# Mutating a nanobody against a Mycoplasmatota methylase

The target is 2-polyprenyl-3-methyl-5-hydroxy-6-methoxy-1,4-benzoquinol methylase from Mycoplasmatota, or possibly one domain of it. Its binding site spans a helix end, the loop that follows, and nearby strands and loops. The binder is a 125-residue nanobody. All structures and binding effects here are model predictions, not experimental findings.

Target sequence: MNSSSSTECPCCLAATEPFVLDRLTFHRCPACGFIMKDPSHHPSPEAEQARYDQHQFAPDDGYDRMMEAFLQDSVLPFLSHGSALDFGCGRTGNLIGRLRDQGFAAAGYDPFYAPDPAALSARYDLVTATEVVEHFRDPKTSWRRLFALVAPGGTLSVTTRFIPADFAGWWYRRDLTHLCFYTERALQSVAGRHGFKVIHTDGCNAITFHRD

Starting binder: QVQLVESGGGLVQAGGSLRLACIASGRTFDTKTMAWFRQAPGKEREFVAAIRVGDGKTYYGESVKGRFTISRDNAKNTVYLQMNRLKPEDTAVYFCAAFVVIESTARRVRLKIFWGQGTQVTVSS

Predicted starting complex, target first:
């Protein structure tokens, strides 16, 4: 039996429960706290790209400081060289440049700005995905792909804002391209299903996973 | 091979303090980070605190920030976790971990995590 109102949680596989907020339908996992927008509210590919183009033309010194902190706190304690892929690298490749400056053999992939599929055929000692996982239209498939890019002994380091106590008042949910929202528990669950362990998190925005 | 032995666990009343120690031995070459994790019954193992070997920078899980302090002995191979203002929810087996680069070439870096056997901390209400 297939029911859209009983959509499976992509992080822990438990059944989700629908709720309505601001005329949008969301699905919440009561087991791990994951929330996603119903697929009927997904933007067109054109609207999605237009939103990303706005961000690429409005550089922000705060973003640069956030990326440097992410690198220093979430990546470099564990790895300082090797192969790296920035998944969702954007138009400018800012993080790729920072990774190369640290000594990584870094490449990028982005379905809109750097869509070379050859990047997805390799495995990397480090995969980064900054401000990417909230945009997954098919999170179960997308997480599987993301984890599969990590070589044995490697790490995956992610940024996404974790769900706060007041989801309803939270500005982050209002972006039309933000489709998936995570708790720390949800991220632990999806990692565990793919054989990864959490090795570091700041508890609010950044999390690093490791595989054997 | 890296062996990690934890000590200092025990039973303590809420509000009390404990200090855990972890002694690393064996082939500890290229250790990047020493860390503490914990696992309560029925829950996943969770990150508690870490210290980078090179510069001593420390990191803490949100639930322990301000209450726990990780430190490393400059004589090396020993890491400590000072746990203050303990709460019943801190009850868990605490594991020491060493993050070691065990294979490194121009194109490949393999990170391995070595684990201790754990020490029980029980905080009574």
């Amino acid at each position: 039996m297939n029911s859209s109102s009983s959509t499976e949680c992509p992080c822990c596989l438990a059944a989700t429960e629908p709720f309505v907020l601001d005329r949008l339908t969301f699905h919440r996992c009561p087991a791990c706290g994951f929330i996603m927008k119903d697929p009927s509210h997904h933007p067109s590919p054109e609207a999605e790209q237009a939103r990303y183009d706005q961000h690429q033309f409005a550089p922000d010194d705060g973003y640069d400081r956030m990326m440097e902190a992410f690198l220093q706190d979430s990546v470099l304690p564990f790895l300082s060289h090797g192969s790296a892929l920035d998944f969702g690298c954007g138009r400018t490749g800012n993080l790729i440049g920072r990774l190369r400056d640290q000594g990584f053999a870094a490449a990028g992939y982005d379905p809109f700005y750097a869509p070379d599929p050859a990047a997805l055929s390799a495995r990397y000692d480090l995969v980064t995905a900054t401000e990417v996982v909230e945009h997954f239209r098919d999170p179960k498939t997308s997480w599987r792909r993301l984890f599969a890019l990590v070589a044995p002994g490697g790490t995956l380091s992610v940024t996404t804002r974790f769900i706060p106590a007041d989801f309803a008042g939270w500005w982050y949910r209002r972006d039309l391209t933000h489709l998936c929202f995570y708790t720390e528990r949800a991220l632990q669950s999806v990692a565990g299903r793919h054989g990864f362990k959490v090795i570091h998190t700041d508890g609010c925005n950044a999390i690093t996973f490791h595989r054997d | 091979q890296v062996q990690l032995v934890e000590s200092g666990g025990g039973l303590v009343q809420a509000g009390g303090s404990l200090r855990l120690a972890c002694i690393a031995s064996g082939r500890t070459f290229d250790t990047k980070t020493m860390a503490w994790f914990r696992q309560a019954p029925g829950k996943e193992r969770e990150f508690v605190a870490a210290i980078r070997v090179g510069d001593g920078k420390t990191y803490y899980g949100e639930s322990v920030k301000g209450r726990f302090t990780i430190s490393r002995d400059n004589a090396k191979n020993t890491v400590y976790l000072q746990m203050n203002r303990l709460k019943p929810e801190d009850t868990a087996v605490y594991f020491c971990a060493a993050f070691v680069v065990i294979e490194s070439t121009a194109r490949r870096v393999r990170l391995k995590i070595f684990w201790g056997q754990g020490t029980q901390v029980t905080v009574s209400s």

Numbering is sequential along each chain and follows no antibody scheme. Each step mutates the parent, the best design so far, and is compared with it.

## 1. I113F

The binder's Ile113, in CDR3, rests against target His210. With I113F, predicted binding is weaker than the parent's, so the mutation is dropped.

Phe113 reaches target Ile199 as well as His210, while binder Phe99 picks up His210 and binder Leu111 picks up Leu79. These added contacts do not explain the loss, though the bulky ring may fit less comfortably than isoleucine.

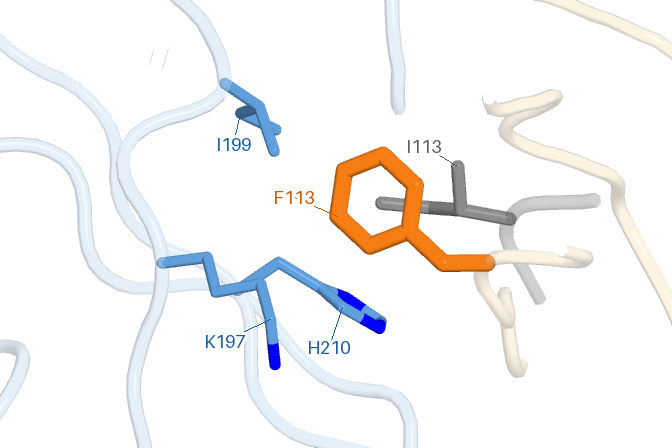
I113F near target Lys197, Ile199 and His210, with the old side chain gray, the new one orange and target residues blue. Each close-up shows one of several predicted models, with close polar atoms joined by dashes; some don't hold up in repeat predictions, and the text doesn't count them.

## 2. Y59E

Tyr59, in the binder's CDR2, lies against target Asp73 and Pro77. The predicted outlook for Y59E is strongly negative, and the parent stays.

The variant has no reliable modelled pose. Glutamate probably costs the ring's contact with proline while bringing a negative charge close to Asp73.

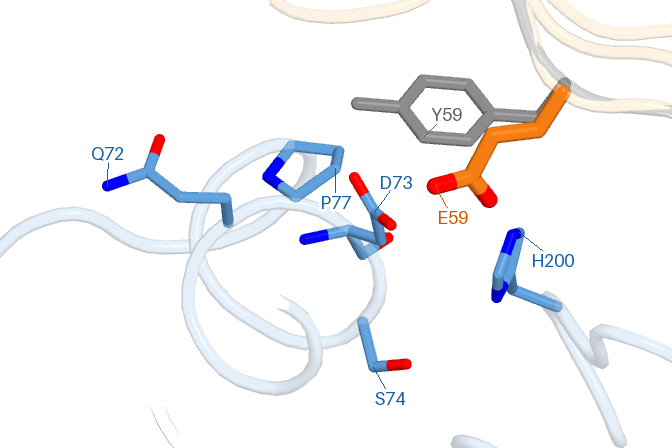
Y59E laid onto the parent's pose, with target Gln72, Asp73, Ser74, Pro77 and His200.

## 3. T105S

The binder's Thr105, in CDR3, only grazes target His81. If T105S is applied, binding is expected to stay about flat, and threonine is retained.

Ser105 makes no lasting contact with the target. The methyl group it lacks seems to contribute little.

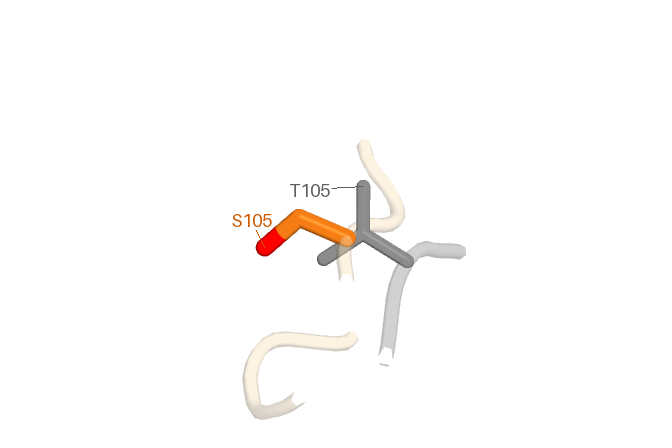
T105S, with no target residue close enough to be drawn.

## 4. I113M

This step returns to binder Ile113 and its contact with target His210. Given I113M, the binder is predicted to bind less well, so the parent is unchanged.

Met113 meets target Ile199 and leaves His210, while binder Leu111 gains target Leu79. A flexible, unbranched chain may be a poor substitute for isoleucine's compact shape.

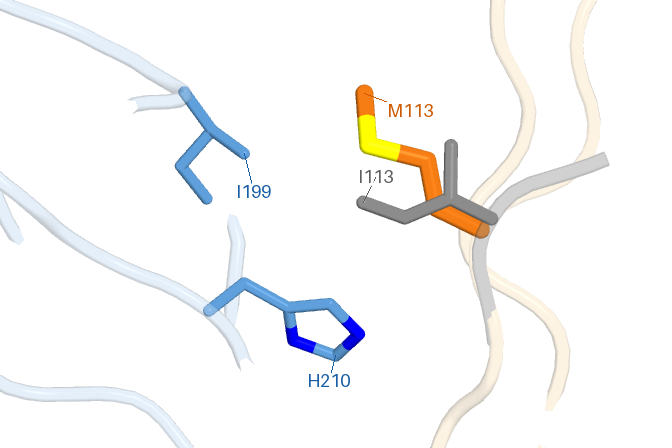
I113M with target Ile199 and His210.

## 5. R110F+L111M

In the binder's CDR3, Arg110 brushes target Pro152 and Gly153. The backbone of neighbouring Leu111 hydrogen-bonds to the Gly153 backbone and to His210. The prediction for R110F+L111M is sharply reduced binding, and neither mutation is kept.

No dependable pose emerges. Methionine can in principle make the same backbone bonds, so the new side chains may disturb how the loop sits. Their effects cannot be separated.

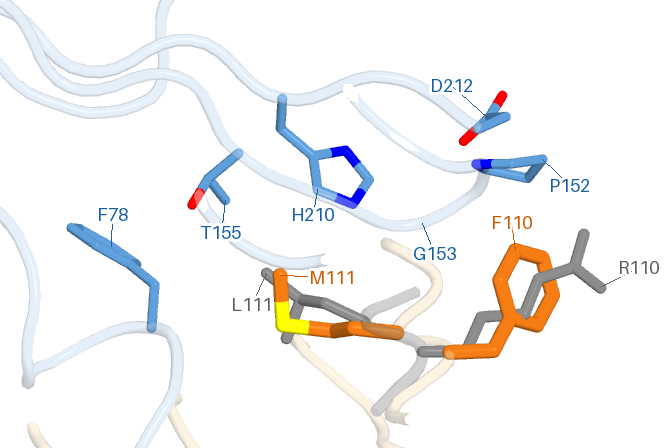
R110F+L111M with target Phe78, Pro152, Gly153, Thr155, His210 and Asp212.

## 6. R108T

The binder's Arg108, in CDR3, forms a salt bridge with target Asp125 and a hydrogen bond to the Pro152 backbone. The R108T variant loses much of its predicted affinity and is set aside.

Its position on the target becomes uncertain. Threonine is short and uncharged, so it cannot form the salt bridge and probably cannot reach Pro152.

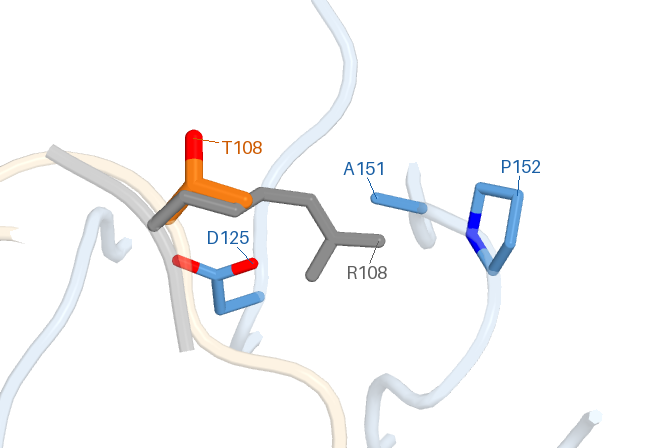
R108T with target Asp125, Ala151 and Pro152.

## 7. R108W

Binder Arg108, the partner of target Asp125 and Pro152, now becomes a large aromatic residue. R108W leaves computed binding far weaker than the parent's, and arginine stays.

Again the model settles on no trustworthy pose. With small and large neutral replacements both faring badly, the likely requirement is arginine's positive, hydrogen-bonding tip.

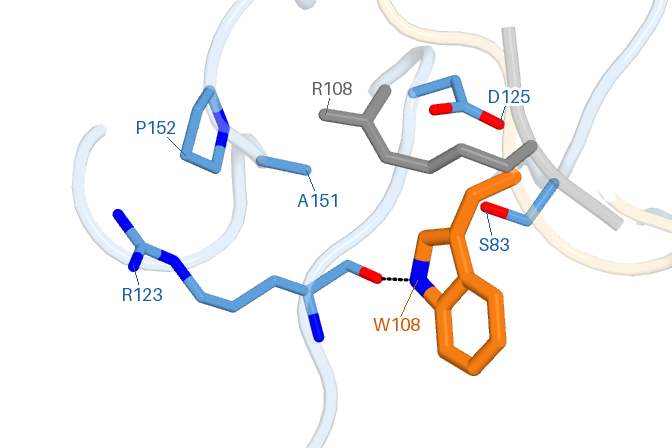
R108W with target Ser83, Arg123, Asp125, Ala151 and Pro152.

## 8. K57H

Lys57, in the binder's CDR2, has no persistent contact with the target. The binding forecast for K57H is negative, so it is not carried forward.

His57 makes no regular contact either, which leaves the decline unexplained by the interface.

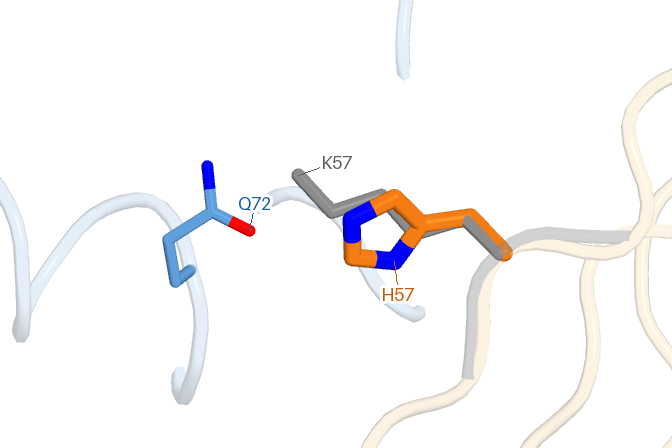
K57H near target Gln72, with the old binder laid onto the new pose.

## 9. K32N+R107T

The binder's Lys32, in CDR1, does not consistently engage the target, and Arg107, in CDR3, skims target Ser83 and Asp125. If K32N+R107T is applied, predicted binding goes up. This variant becomes the parent.

Asn32 lightly meets target Phe78, Ser80 and His81, and Thr107 lightly meets Gly82, Ser83 and Asp125. Elsewhere, binder Phe47, Tyr59 and Leu111 gain contacts with target Phe78, Leu76 and Leu79, respectively. Shortening these long, charged side chains may let the binder settle closer to that hydrophobic stretch, but neither mutation can be credited alone.

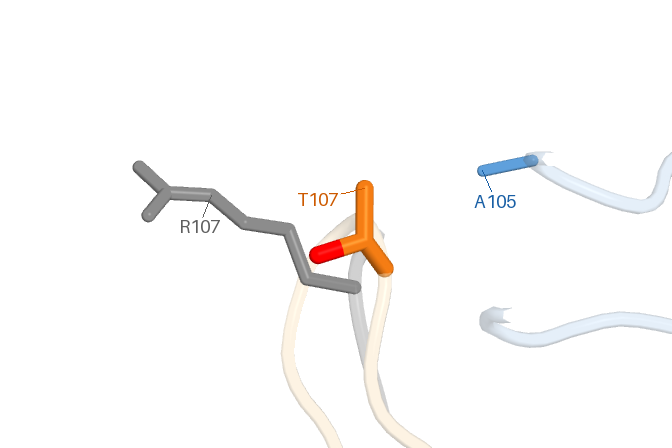
R107T with target Ala105.

## 10. I113L

In the new parent, binder Ile113 still leans on target His210. Given I113L, the binder will likely bind far worse, according to the model, so isoleucine remains.

Leu113 makes only glancing contact with target Ile199, His210 and Asp212, although binder Phe99 gains contact with Ile199. Leucine matches isoleucine in size but branches farther from the backbone. Phenylalanine and methionine also lack the branch at the beta carbon, suggesting that this shape matters here.

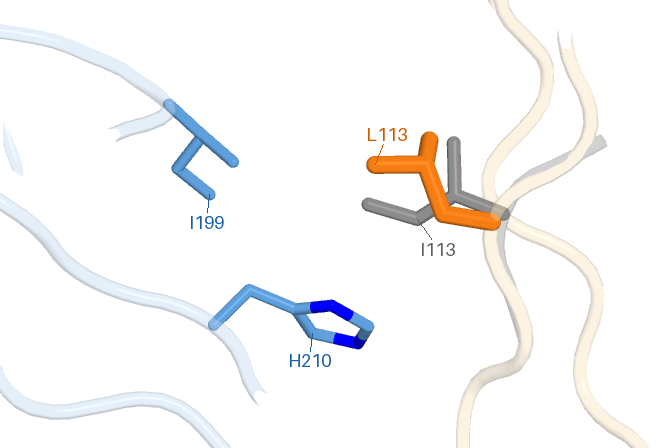
I113L with target Ile199 and His210.

## 11. R52K

In this parent, the binder's CDR2 residue Arg52 lies against target Ser80 and hydrogen-bonds to it. The predicted call for R52K is essentially no change, and arginine is retained.

Lys52 hydrogen-bonds to the backbone of target Leu76 instead. Either long, positive side chain seems able to find a partner here.

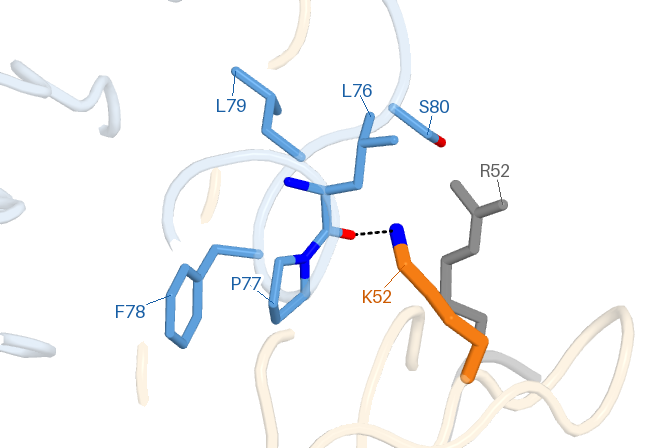
R52K with target Leu76, Pro77, Phe78, Leu79 and Ser80.

## 12. V101A

Val101, in the binder's CDR3, makes no sustained contact with the target. The V101A variant gains predicted affinity and becomes the parent, keeping K32N+R107T.

Ala101 is also out of regular contact, so the interface offers no direct explanation. A smaller side chain might help the loop adopt its bound shape.

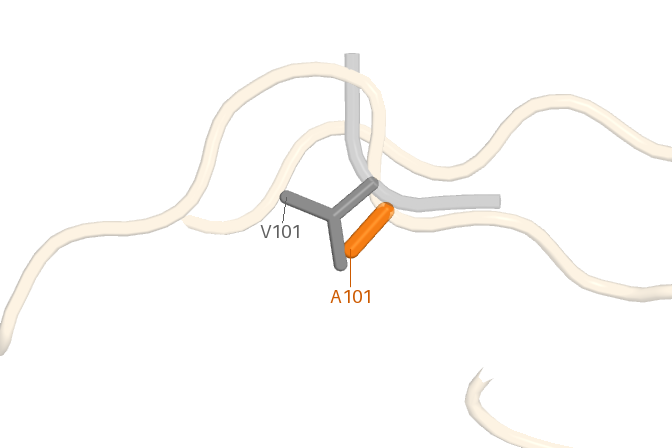
V101A, with no target residue near enough to be shown.

## 13. Y59H

Binder Tyr59 now sits against target Gln72, Leu76 and Pro77. With Y59H, modelled binding improves on the parent's, and the mutation is carried forward.

His59 keeps the Pro77 contact, gives up Leu76 and forms a hydrogen bond to the Gln72 backbone. Unlike glutamate, histidine preserves a flat ring against proline without adding negative charge. Its shorter ring probably also places a hydrogen-bond donor at a useful distance.

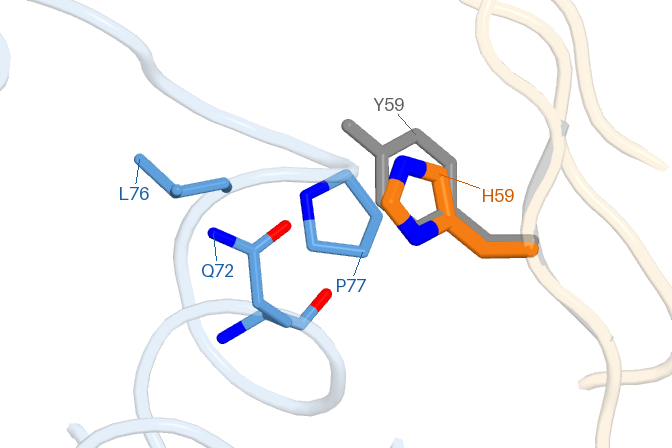
Y59H with target Gln72, Leu76 and Pro77.

## 14. F99I+V109P

In the binder's CDR3, Phe99 nestles against target Phe78 and Ile199. Val109 contacts target Leu79 and His81, and its backbone hydrogen-bonds to Asp125. The computed outlook for F99I+V109P is strongly negative, and the parent stands.

The model cannot place this variant with confidence. Proline has no backbone NH to donate to Asp125, and isoleucine removes an aromatic ring from a hydrophobic patch. Either change, or both, could be responsible.

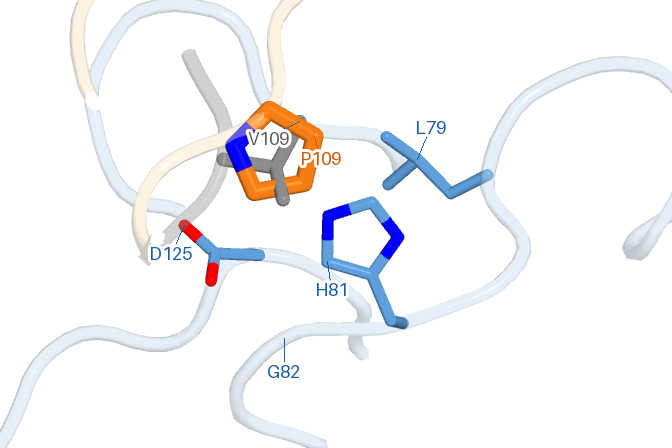
V109P with target Leu79, His81, Gly82 and Asp125.

## 15. F99Y

Binder Phe99, which touches target Phe78 and Ile199, receives a hydroxyl group. If F99Y is applied, binding is predicted to fall steeply, so phenylalanine stays.

Tyr99 keeps Phe78 but loses Ile199, which binder Ile113 now contacts. The hydroxyl probably suits this nonpolar patch poorly and shifts the ring.

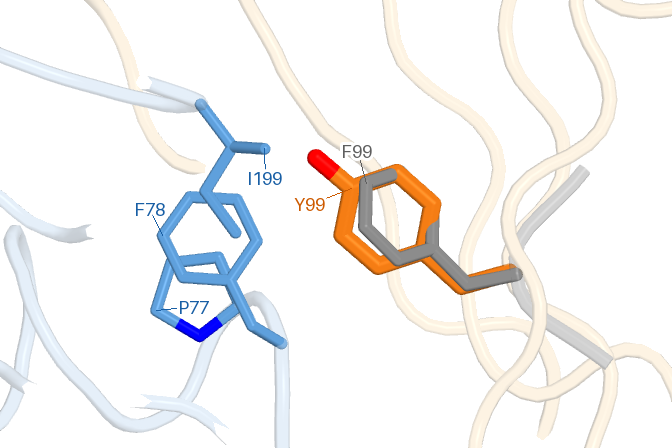
F99Y with target Pro77, Phe78 and Ile199.

## The resulting design

The best design is the one from step 13, carrying K32N+Y59H+V101A+R107T. It is predicted to bind far better than the starting nanobody, and its interface is modelled with confidence.

Final binder: QVQLVESGGGLVQAGGSLRLACIASGRTFDTNTMAWFRQAPGKEREFVAAIRVGDGKTHYGESVKGRFTISRDNAKNTVYLQMNRLKPEDTAVYFCAAFVAIESTATRVRLKIFWGQGTQVTVSS

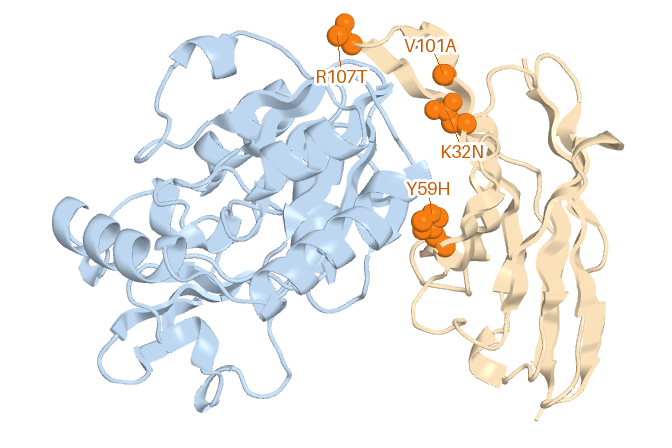
The whole final complex, with the target pale blue, the binder pale orange and side chains that differ from the start as orange spheres.

## What this target wants from a binder

The predictions favor a CDR3 that combines a charged anchor with backbone hydrogen bonds. Binder Arg108 supplies the anchor, pairing with target Asp125 and the Pro152 backbone. The backbones of binder Thr105, Thr107, Val109 and Leu111 bond to target His81, Ser83, Asp125, and Gly153 and His210, respectively. Neutral replacements at 108 are best avoided. Proline at 109 and the Phe110/Met111 pair are suspect, although none of these was tested alone.

On the hydrophobic side, the model prefers precise shapes: phenylalanine at binder position 99 against target Phe78 and Ile199, and isoleucine at 113 against His210. Tyrosine at 99 and phenylalanine, methionine or leucine at 113 all lower predicted binding. The binder's framework residues Phe37 and Phe47, never mutated here, also cover this region.

At the target's helix end, the predictions favor a ring against Pro77 from binder position 59, with histidine ahead of tyrosine and glutamate to be avoided. Binder position 52 accepts arginine or lysine. At the binder's margins, 105 tolerates serine and 57 does better as lysine than histidine, while the model prefers smaller side chains: alanine at 101, and asparagine at 32 together with threonine at 107.